# Exploring a minibinder interface with a DUF551 protein

We start with a 91-residue helical minibinder set against a DUF551 domain-containing protein from Acinetobacter. Every structure and binding verdict here comes from computation, with nothing measured.

Target sequence: MEWISVEDQMPEPLRNVLVLINANSAKNQNQMVANFVPKFTEESGCDEWSEYCSEKDMHFVPEGWYGNTAYMGDEYSSYFLDEKVTHWMPLPEPPKN

Starting binder: HLTPAERRLIELEAEVAEQRAIFRGWLANWEASPLADDPVMKFVVYGPKGAPVNVDAFSPLNMDLFLASTYLNQAMADYYRTLRIVERERQ

A model of the two together, with the target as the first chain:
Amino acid sequence: MEWISVEDQMPEPLRNVLVLINANSAKNQNQMVANFVPKFTEESGCDEWSEYCSEKDMHFVPEGWYGNTAYMGDEYSSYFLDEKVTHWMPLPEPPKN
Amino acid sequence: HLTPAERRLIELEAEVAEQRAIFRGWLANWEASPLADDPVMKFVVYGPKGAPVNVDAFSPLNMDLFLASTYLNQAMADYYRTLRIVERERQ
Repeated sequence: MEWISVEDQMPEPLRNVLVLINANSAKNQNQMVANFVPKFTEESGCDEWSEYCSEKDMHFVPEGWYGNTAYMGDEYSSYFLDEKVTHWMPLPEPPKN
Repeated sequence: HLTPAERRLIELEAEVAEQRAIFRGWLANWEASPLADDPVMKFVVYGPKGAPVNVDAFSPLNMDLFLASTYLNQAMADYYRTLRIVERERQ
């Protein structure tokens, strides 16, 4: 599977994919997992990090790419990815035991 | 009588349980391996971000564990998104 440019095609929203960040910097270029959240899609629980939608009377996280971490416990976190995402690739199939 | 969202929530509860079992299986394999004795590998696997810097640099066992964690993360995200819909529909 090859890298897909975000300018050619965006992935299915809210689905984890492999992304390439800072592609133009050999020092800072990295690969990580992220998902794209469209505008007015993911409800926010935080007023300081939200966009209000008057049509729905709801607060939403801003449109953009979000990283997720799976800590070795039960904790789950999601954070706005402020690095530039230029390419993405589908994740490999899930591993089996 | 269940709404479509409530029906989906039941499916996602089962999916989260399945993905958690898969993740825990790979974690047990990793913890039993020599990788768990290496402080550098521990930081790579347990670090605050959890994301691989370069997937080709990881051993196959680290990659399997990371990938399993990512699919569990996806299932959990889908579960909580659906739960919020159910809660809103009940208001």

The binder's third helix supplies most of the interface, meeting hydrophobic target residues Val33, Leu91 and Pro95, polar Asn16, and charged Arg15, Glu42 and Glu43. Helices 1 and 2 reach target Met72, with helix 1 also pairing with Asp74, while a loop forms a backbone hydrogen bond with target Gln31.

Mutations are always in the binder. Each mutant is built on, and compared with, the baseline: the best design so far. Only improvements carry forward.

## p.Gly25Ala/p.Tyr46Phe/p.Lys49Gly

What's the verdict on these mutations?

Result: Favourable. Predicted binding improves, and this becomes the baseline. Phe46 rests against target Met72 as tyrosine did, while positions 25 and 49 remain peripheral. Alanine may steady helix 1, but no single mutation can take the credit.

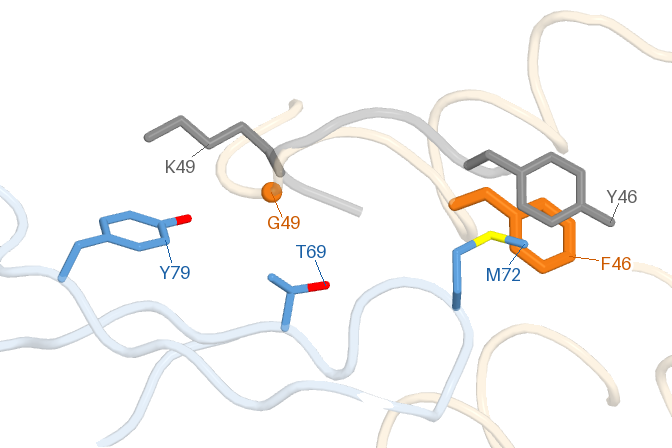
Binder p.Lys49Gly/p.Tyr46Phe near target Thr69, Met72 and Tyr79, with old side chains gray, new ones orange and target residues blue. Dashes in these pictures mark polar contacts in a single prediction; the text goes by what most predictions agree on, which may be fewer bonds.

## p.Trp26Tyr/p.Met76Leu/p.Thr82Gln

Is this a worse binder than the baseline?

Result: Yes, it is predicted to bind worse. Leu76 keeps target Tyr76 but misses Glu75, perhaps lacking methionine's reach. Tyr26 adds a hydrogen bond to the target's Lys96 backbone, and position 82 stays outside the interface.

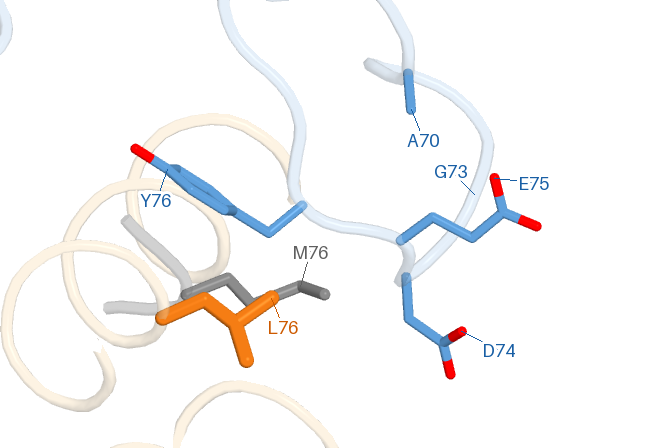
Binder p.Met76Leu near target Glu75 and Tyr76.

## p.Val53Leu/p.Asp64Val/p.Arg88Val

Does this mutant hold the target more tightly?

Result: Seemingly not; its modelled grip loosens greatly. Leu53 loses the loop's backbone pairing with target Gln31, and uncharged Val88 cannot replace arginine's salt bridge to target Glu43. Val64 still meets target Pro95.

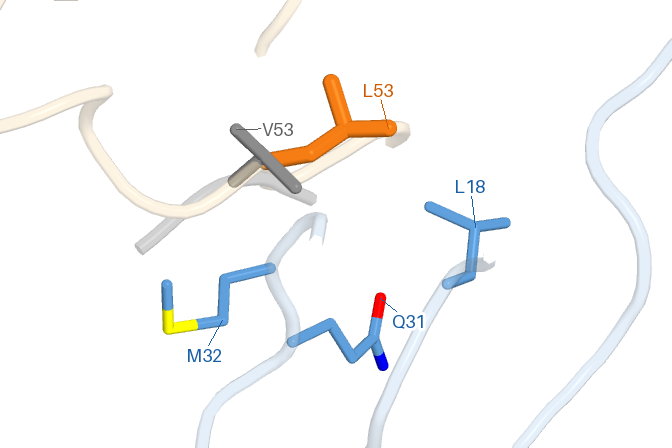
Binder p.Val53Leu near target Leu18, Gln31 and Met32.

## p.Gly47Trp/p.Val55Leu/p.Asp78Gln

Is binding diminished in this mutant?

Result: Yes, predicted binding is diminished. The bulkier loop residues add packing against target Thr69, Tyr71 and Gln31. However, Gln78 gives up helix 3's salt bridge to target Arg15, which may outweigh those gains.

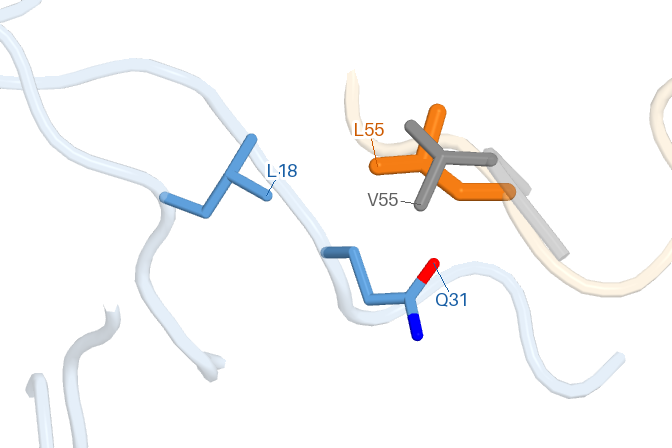
Binder p.Val55Leu near target Leu18 and Gln31.

## p.Pro52Ser/p.Arg81Glu/p.Arg84Asn

What should we expect these mutations to do to binding?

Result: Probably weaken it, the prediction says. Binder Arg81 forms a salt bridge with target Glu42 and hydrogen bonds with Leu14 and Asn35; glutamate loses them all. Asn84 also leaves target Glu43 and Ser44. This acidic patch likely prefers positive partners.

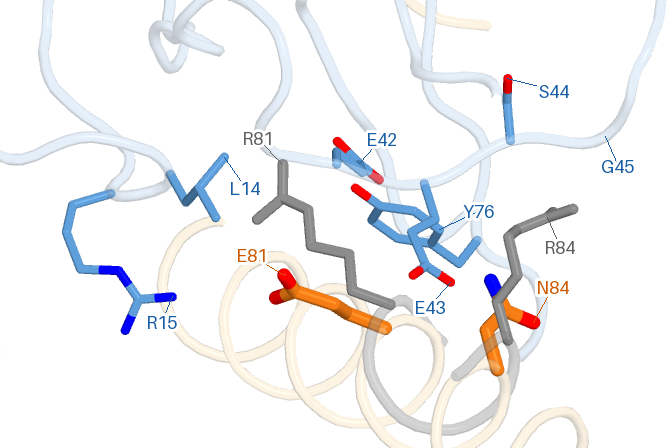
Binder p.Arg81Glu/p.Arg84Asn near target Leu14, Glu42 and Glu43.

## p.Phe66Tyr/p.Gln74Ala/p.Arg88Leu

What's the verdict on this helix 3 combination?

Result: Unfavourable, with far weaker predicted binding. The binder cannot be placed reliably, so its new contacts are unknown. Chemically, the mutations add a hydroxyl near hydrophobic target Leu18 and Val33 and remove side chains that bond to target Leu14, Asn16 and Glu43.

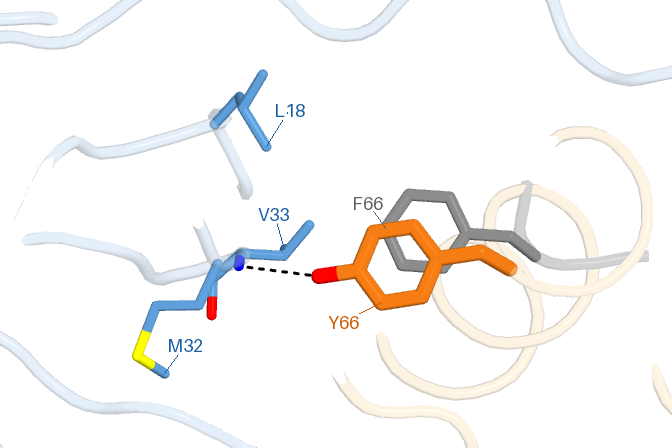
Binder p.Phe66Tyr near target Leu18, Met32 and Val33.

## p.Gly49Tyr/p.Asn73Gly/p.Gln74Leu

Does this mutant bind worse than the baseline?

Result: Yes, far worse in the prediction. Gly73 has no side chain to lay against target Asn68, Thr69 and Ala70. Nonpolar Leu74 cannot reproduce glutamine's hydrogen bonds to the target backbone at Leu14 and Asn16.

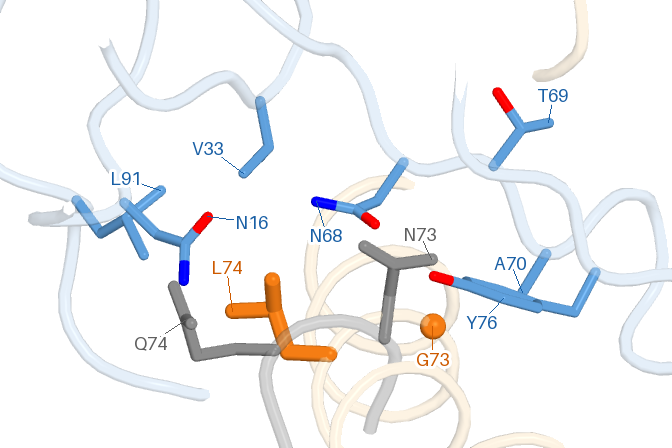
Binder p.Asn73Gly/p.Gln74Leu near target Asn16, Asn68 and Ala70.

## p.Ala21Lys/p.Ala51Glu/p.Tyr71His

Do these mutations tighten the binder's hold?

Result: Seemingly not; its modelled grip loosens. His71 preserves the hydrogen bond to the target's Pro92 backbone, but its smaller ring loses Leu91. Neither new charge finds a lasting partner, and the binder shifts position.

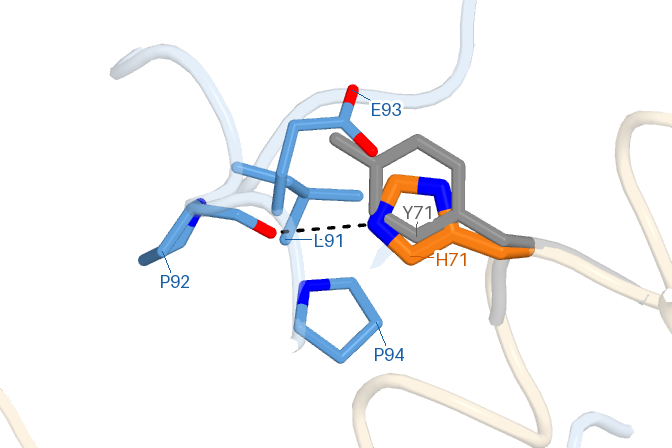
Binder p.Tyr71His near target Leu91, Pro92 and Pro94.

## p.Phe46Glu/p.Thr70Val/p.Leu72Phe

Is binding reduced here?

Result: Yes, predicted binding falls sharply. Glu46 abandons target Met72, plausibly because a charge suits that greasy side chain poorly. Val70 loses target Leu91, and the larger Phe72 no longer nestles against target Ala70.

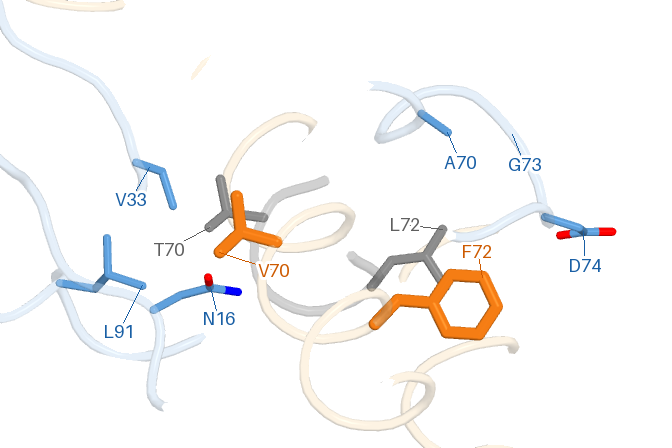
Binder p.Thr70Val/p.Leu72Phe near target Asn16, Ala70 and Leu91.

## p.Trp26Tyr/p.Gly49Pro/p.Ala77Met

How might binding strength change, if at all?

Result: It is expected to weaken. Each new side chain adds contacts, with Pro49 reaching target Thr69 and Tyr79, so local contacts don't explain the decline. Losses elsewhere may matter, including binder Arg81's hydrogen bond to target Leu14.

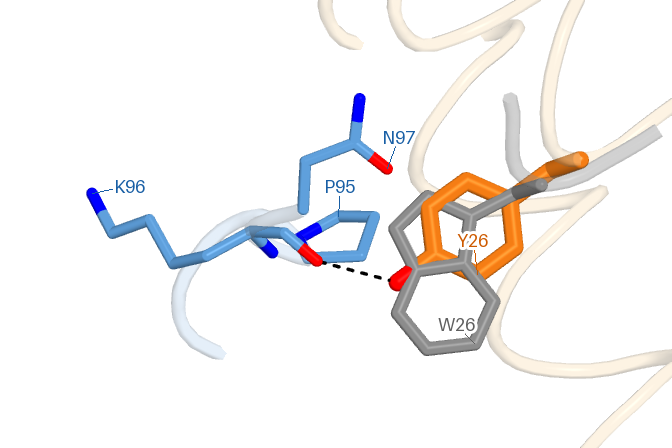
Binder p.Trp26Tyr near target Pro95, Lys96 and Asn97.

## p.Arg20His/p.Asp56Tyr/p.Arg88Lys

What's the verdict on this trio?

Result: Unfavourable, with much weaker computed binding. The shorter His20 loses arginine's salt bridge to target Asp74 and hydrogen bond to Gly73. Lys88 still pairs with target Glu43 but misses Met58. The binder also moves, losing loop contacts.

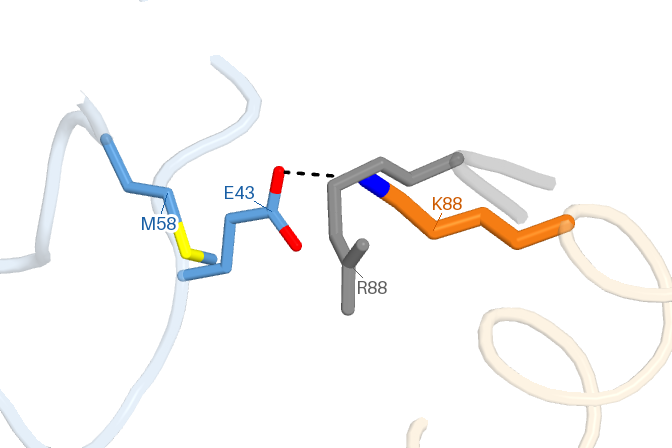
Binder p.Arg88Lys near target Glu43 and Met58.

## p.Asp64Lys/p.Phe66Asp/p.Leu72Tyr

Is the binder worse off after these mutations?

Result: Yes, it is predicted to bind far worse. Asp66 replaces an aromatic ring with a charge and loses hydrophobic target Leu18 and Val33. Packing also disappears between position 64 and target Pro95, and between position 72 and target Ala70.

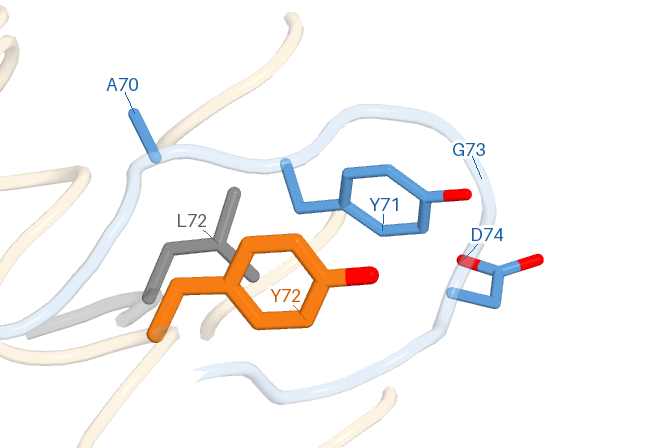
Binder p.Leu72Tyr near target Ala70, Tyr71 and Gly73.

## p.Gln74Lys/p.Met76Lys/p.Ala77Met

Does this combination grip more firmly?

Result: Seemingly not; the modelled hold is far looser. Lys76 gains hydrogen bonds to the target backbone at Tyr71, Gly73 and Glu75, but Lys74 forfeits those at Leu14 and Asn16. New bonds in one place apparently need not repay losses in another.

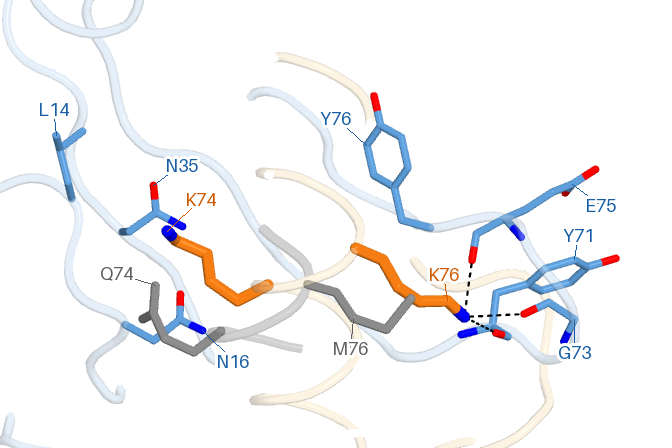
Binder p.Met76Lys/p.Gln74Lys near target Leu14, Asn16, Gly73 and Tyr76.

## p.Trp26Tyr/p.Lys42Pro/p.Met76Ile

Is binding diminished by these mutations?

Result: Yes, in the prediction. Pro42 finds target Tyr71, but Ile76 loses target Glu75, and the binder shifts, breaking loop hydrogen bonds to target Gln31 and Tyr79. Proline may distort helix 2. Tyr26 again accompanies a decline, though its own effect is not isolated.

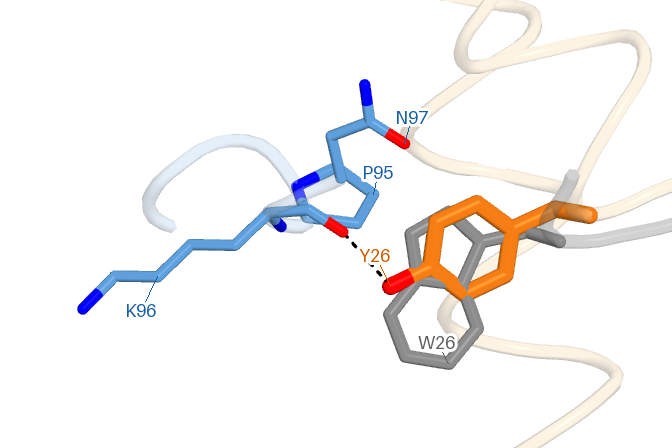
Binder p.Trp26Tyr beside target Pro95, Lys96 and Asn97.

## p.Arg20Glu/p.Ala51Ser/p.Asn73Tyr

What effect on binding should we expect?

Result: A large predicted weakening. Glu20 loses the salt bridge to target Asp74 and may repel it. Tyr73 meets target Tyr76 instead of Asn68, Thr69 and Ala70, suggesting that the ring cannot fit where asparagine sits.

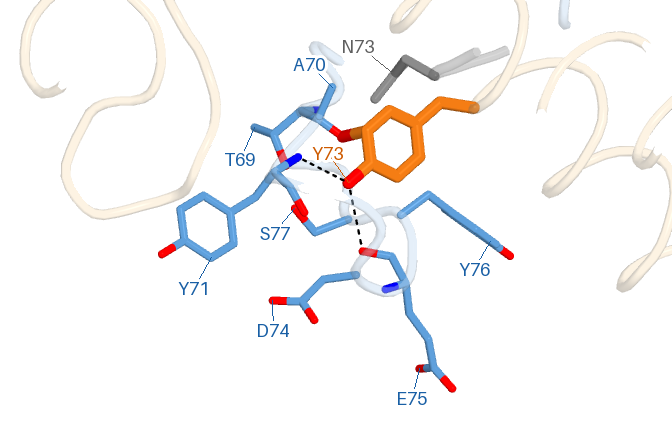
Binder p.Asn73Tyr near target Thr69, Ala70 and Tyr76.

## p.Trp26Phe/p.Leu72Pro/p.Tyr80Leu

What's the verdict here?

Result: Unfavourable, with far weaker predicted binding. No dependable model of the complex emerges. The original residues touch target Pro95, Ala70 and Tyr76, respectively, and proline in the middle of helix 3 could disrupt the main binding surface.

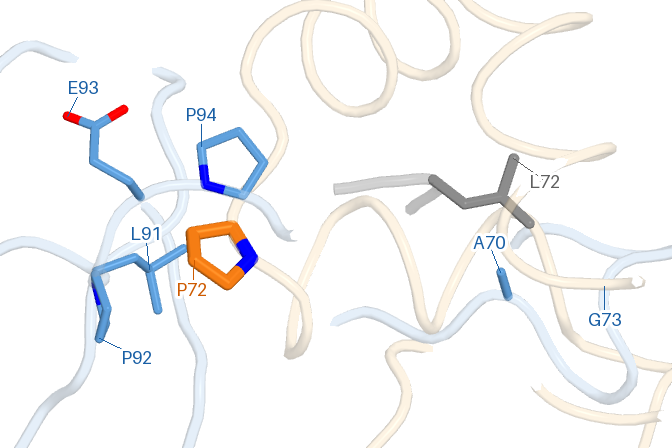
Binder p.Leu72Pro, overlaid on the baseline's pose, with target Ala70, Gly73 and Leu91.

## p.Phe46Tyr/p.Gly49Lys/p.Gly50Pro

Is this a worse binder than the baseline?

Result: No, it is predicted to bind better and becomes the new baseline. Pro50 trades glycine's backbone hydrogen bond to target Tyr79 for packing against Gly67, Asn68 and Tyr79, and its ring may stiffen the loop. The other mutations restore starting residues, with Lys49 now leaning on target Tyr79 and Tyr46 still on target Met72.

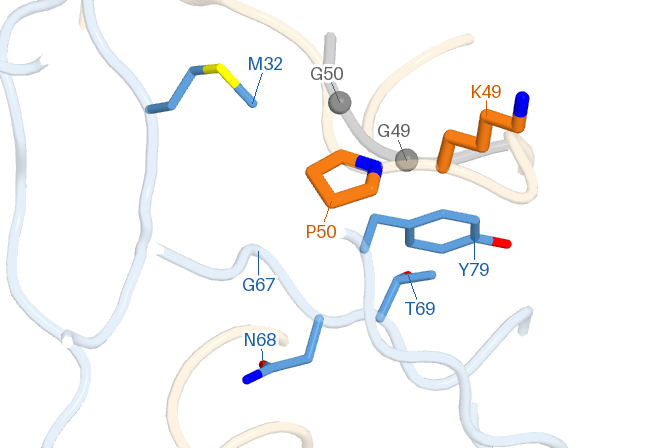
Binder p.Gly50Pro/p.Gly49Lys near target Gly67, Asn68 and Tyr79.

## p.Val53Tyr/p.Asp56Asn/p.Gln74His

Does this mutant hold on more tightly?

Result: Seemingly not; its computed grip loosens greatly. Tyr53 gains target Leu18 and Pro92 but loses backbone pairing with Asn30. His74 bonds to target Arg15 instead of the Leu14 and Asn16 backbone, suggesting that glutamine's geometry matters.

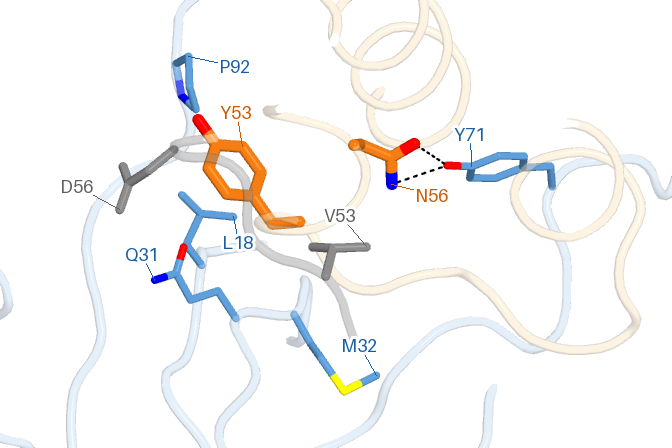
Binder p.Val53Tyr/p.Asp56Asn near target Leu18, Gln31 and Pro92.

## p.Arg24Lys/p.Leu27Phe/p.Tyr46Val

Is binding diminished in this case?

Result: No, predicted binding is about the same, so the baseline stays. Val46 keeps target Met72 and adds a backbone hydrogen bond to it. Lys24 loses the salt bridge to target Asp74, but binder Arg20 takes it up, possibly compensating.

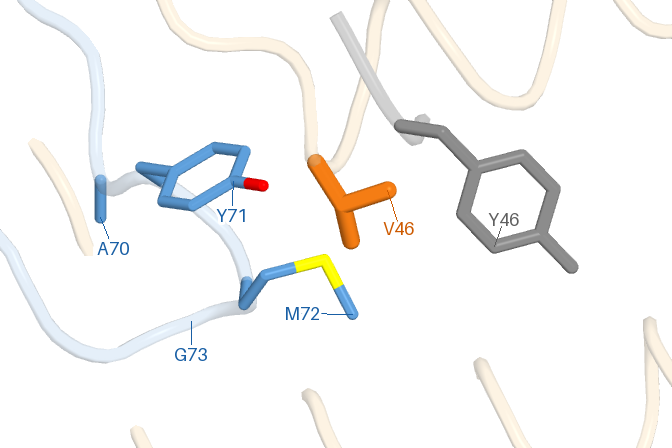
Binder p.Tyr46Val near target Tyr71 and Met72.

## What this target wants from a binder

The best design overall comes from p.Phe46Tyr/p.Gly49Lys/p.Gly50Pro. With positions 46 and 49 restored, it differs from the start only by p.Gly25Ala/p.Gly50Pro. Its interface is confidently modelled, and it is predicted to bind far better than the starting binder.

Final binder: HLTPAERRLIELEAEVAEQRAIFRAWLANWEASPLADDPVMKFVVYGPKPAPVNVDAFSPLNMDLFLASTYLNQAMADYYRTLRIVERERQ

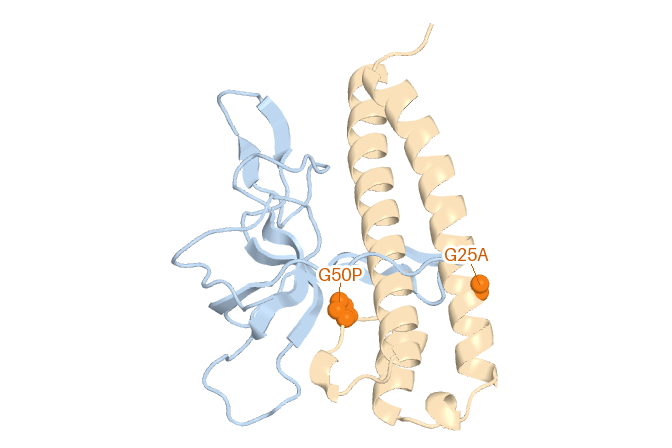
The final complex, with the target pale blue, the binder pale orange and side chains differing from the start as orange spheres.

Because mutations come in groups, preferences at single positions are inferences. The predictions favour an intact helix 3 carrying the interface. Binder Phe66, Leu67, Thr70 and Tyr71 cover the target's hydrophobic surface around Val33, Leu91 and Pro95, while binder Leu72 and Met76 fit around target Ala70 and Tyr76. Between these patches, the amides of binder Asn73 and Gln74 bond to the target backbone. Every mutant replacing either amide has far weaker predicted binding.

The predictions also favour complementary charges: binder Asp78 opposite target Arg15, binder Arg81 and Arg88 opposite target Glu42 and Glu43, and a helix 1 arginine near target Asp74. They favour Ala25 together with Pro50, a compact Val53 pairing with the target backbone, and an uncharged side chain at position 46 to cover target Met72.

The changes to avoid, on these predictions, are charges on hydrophobic patches, lost or reversed charge pairs, prolines within helices, and aromatic rings at binder positions 72 and 73. Extra contacts alone are no promise of stronger predicted binding.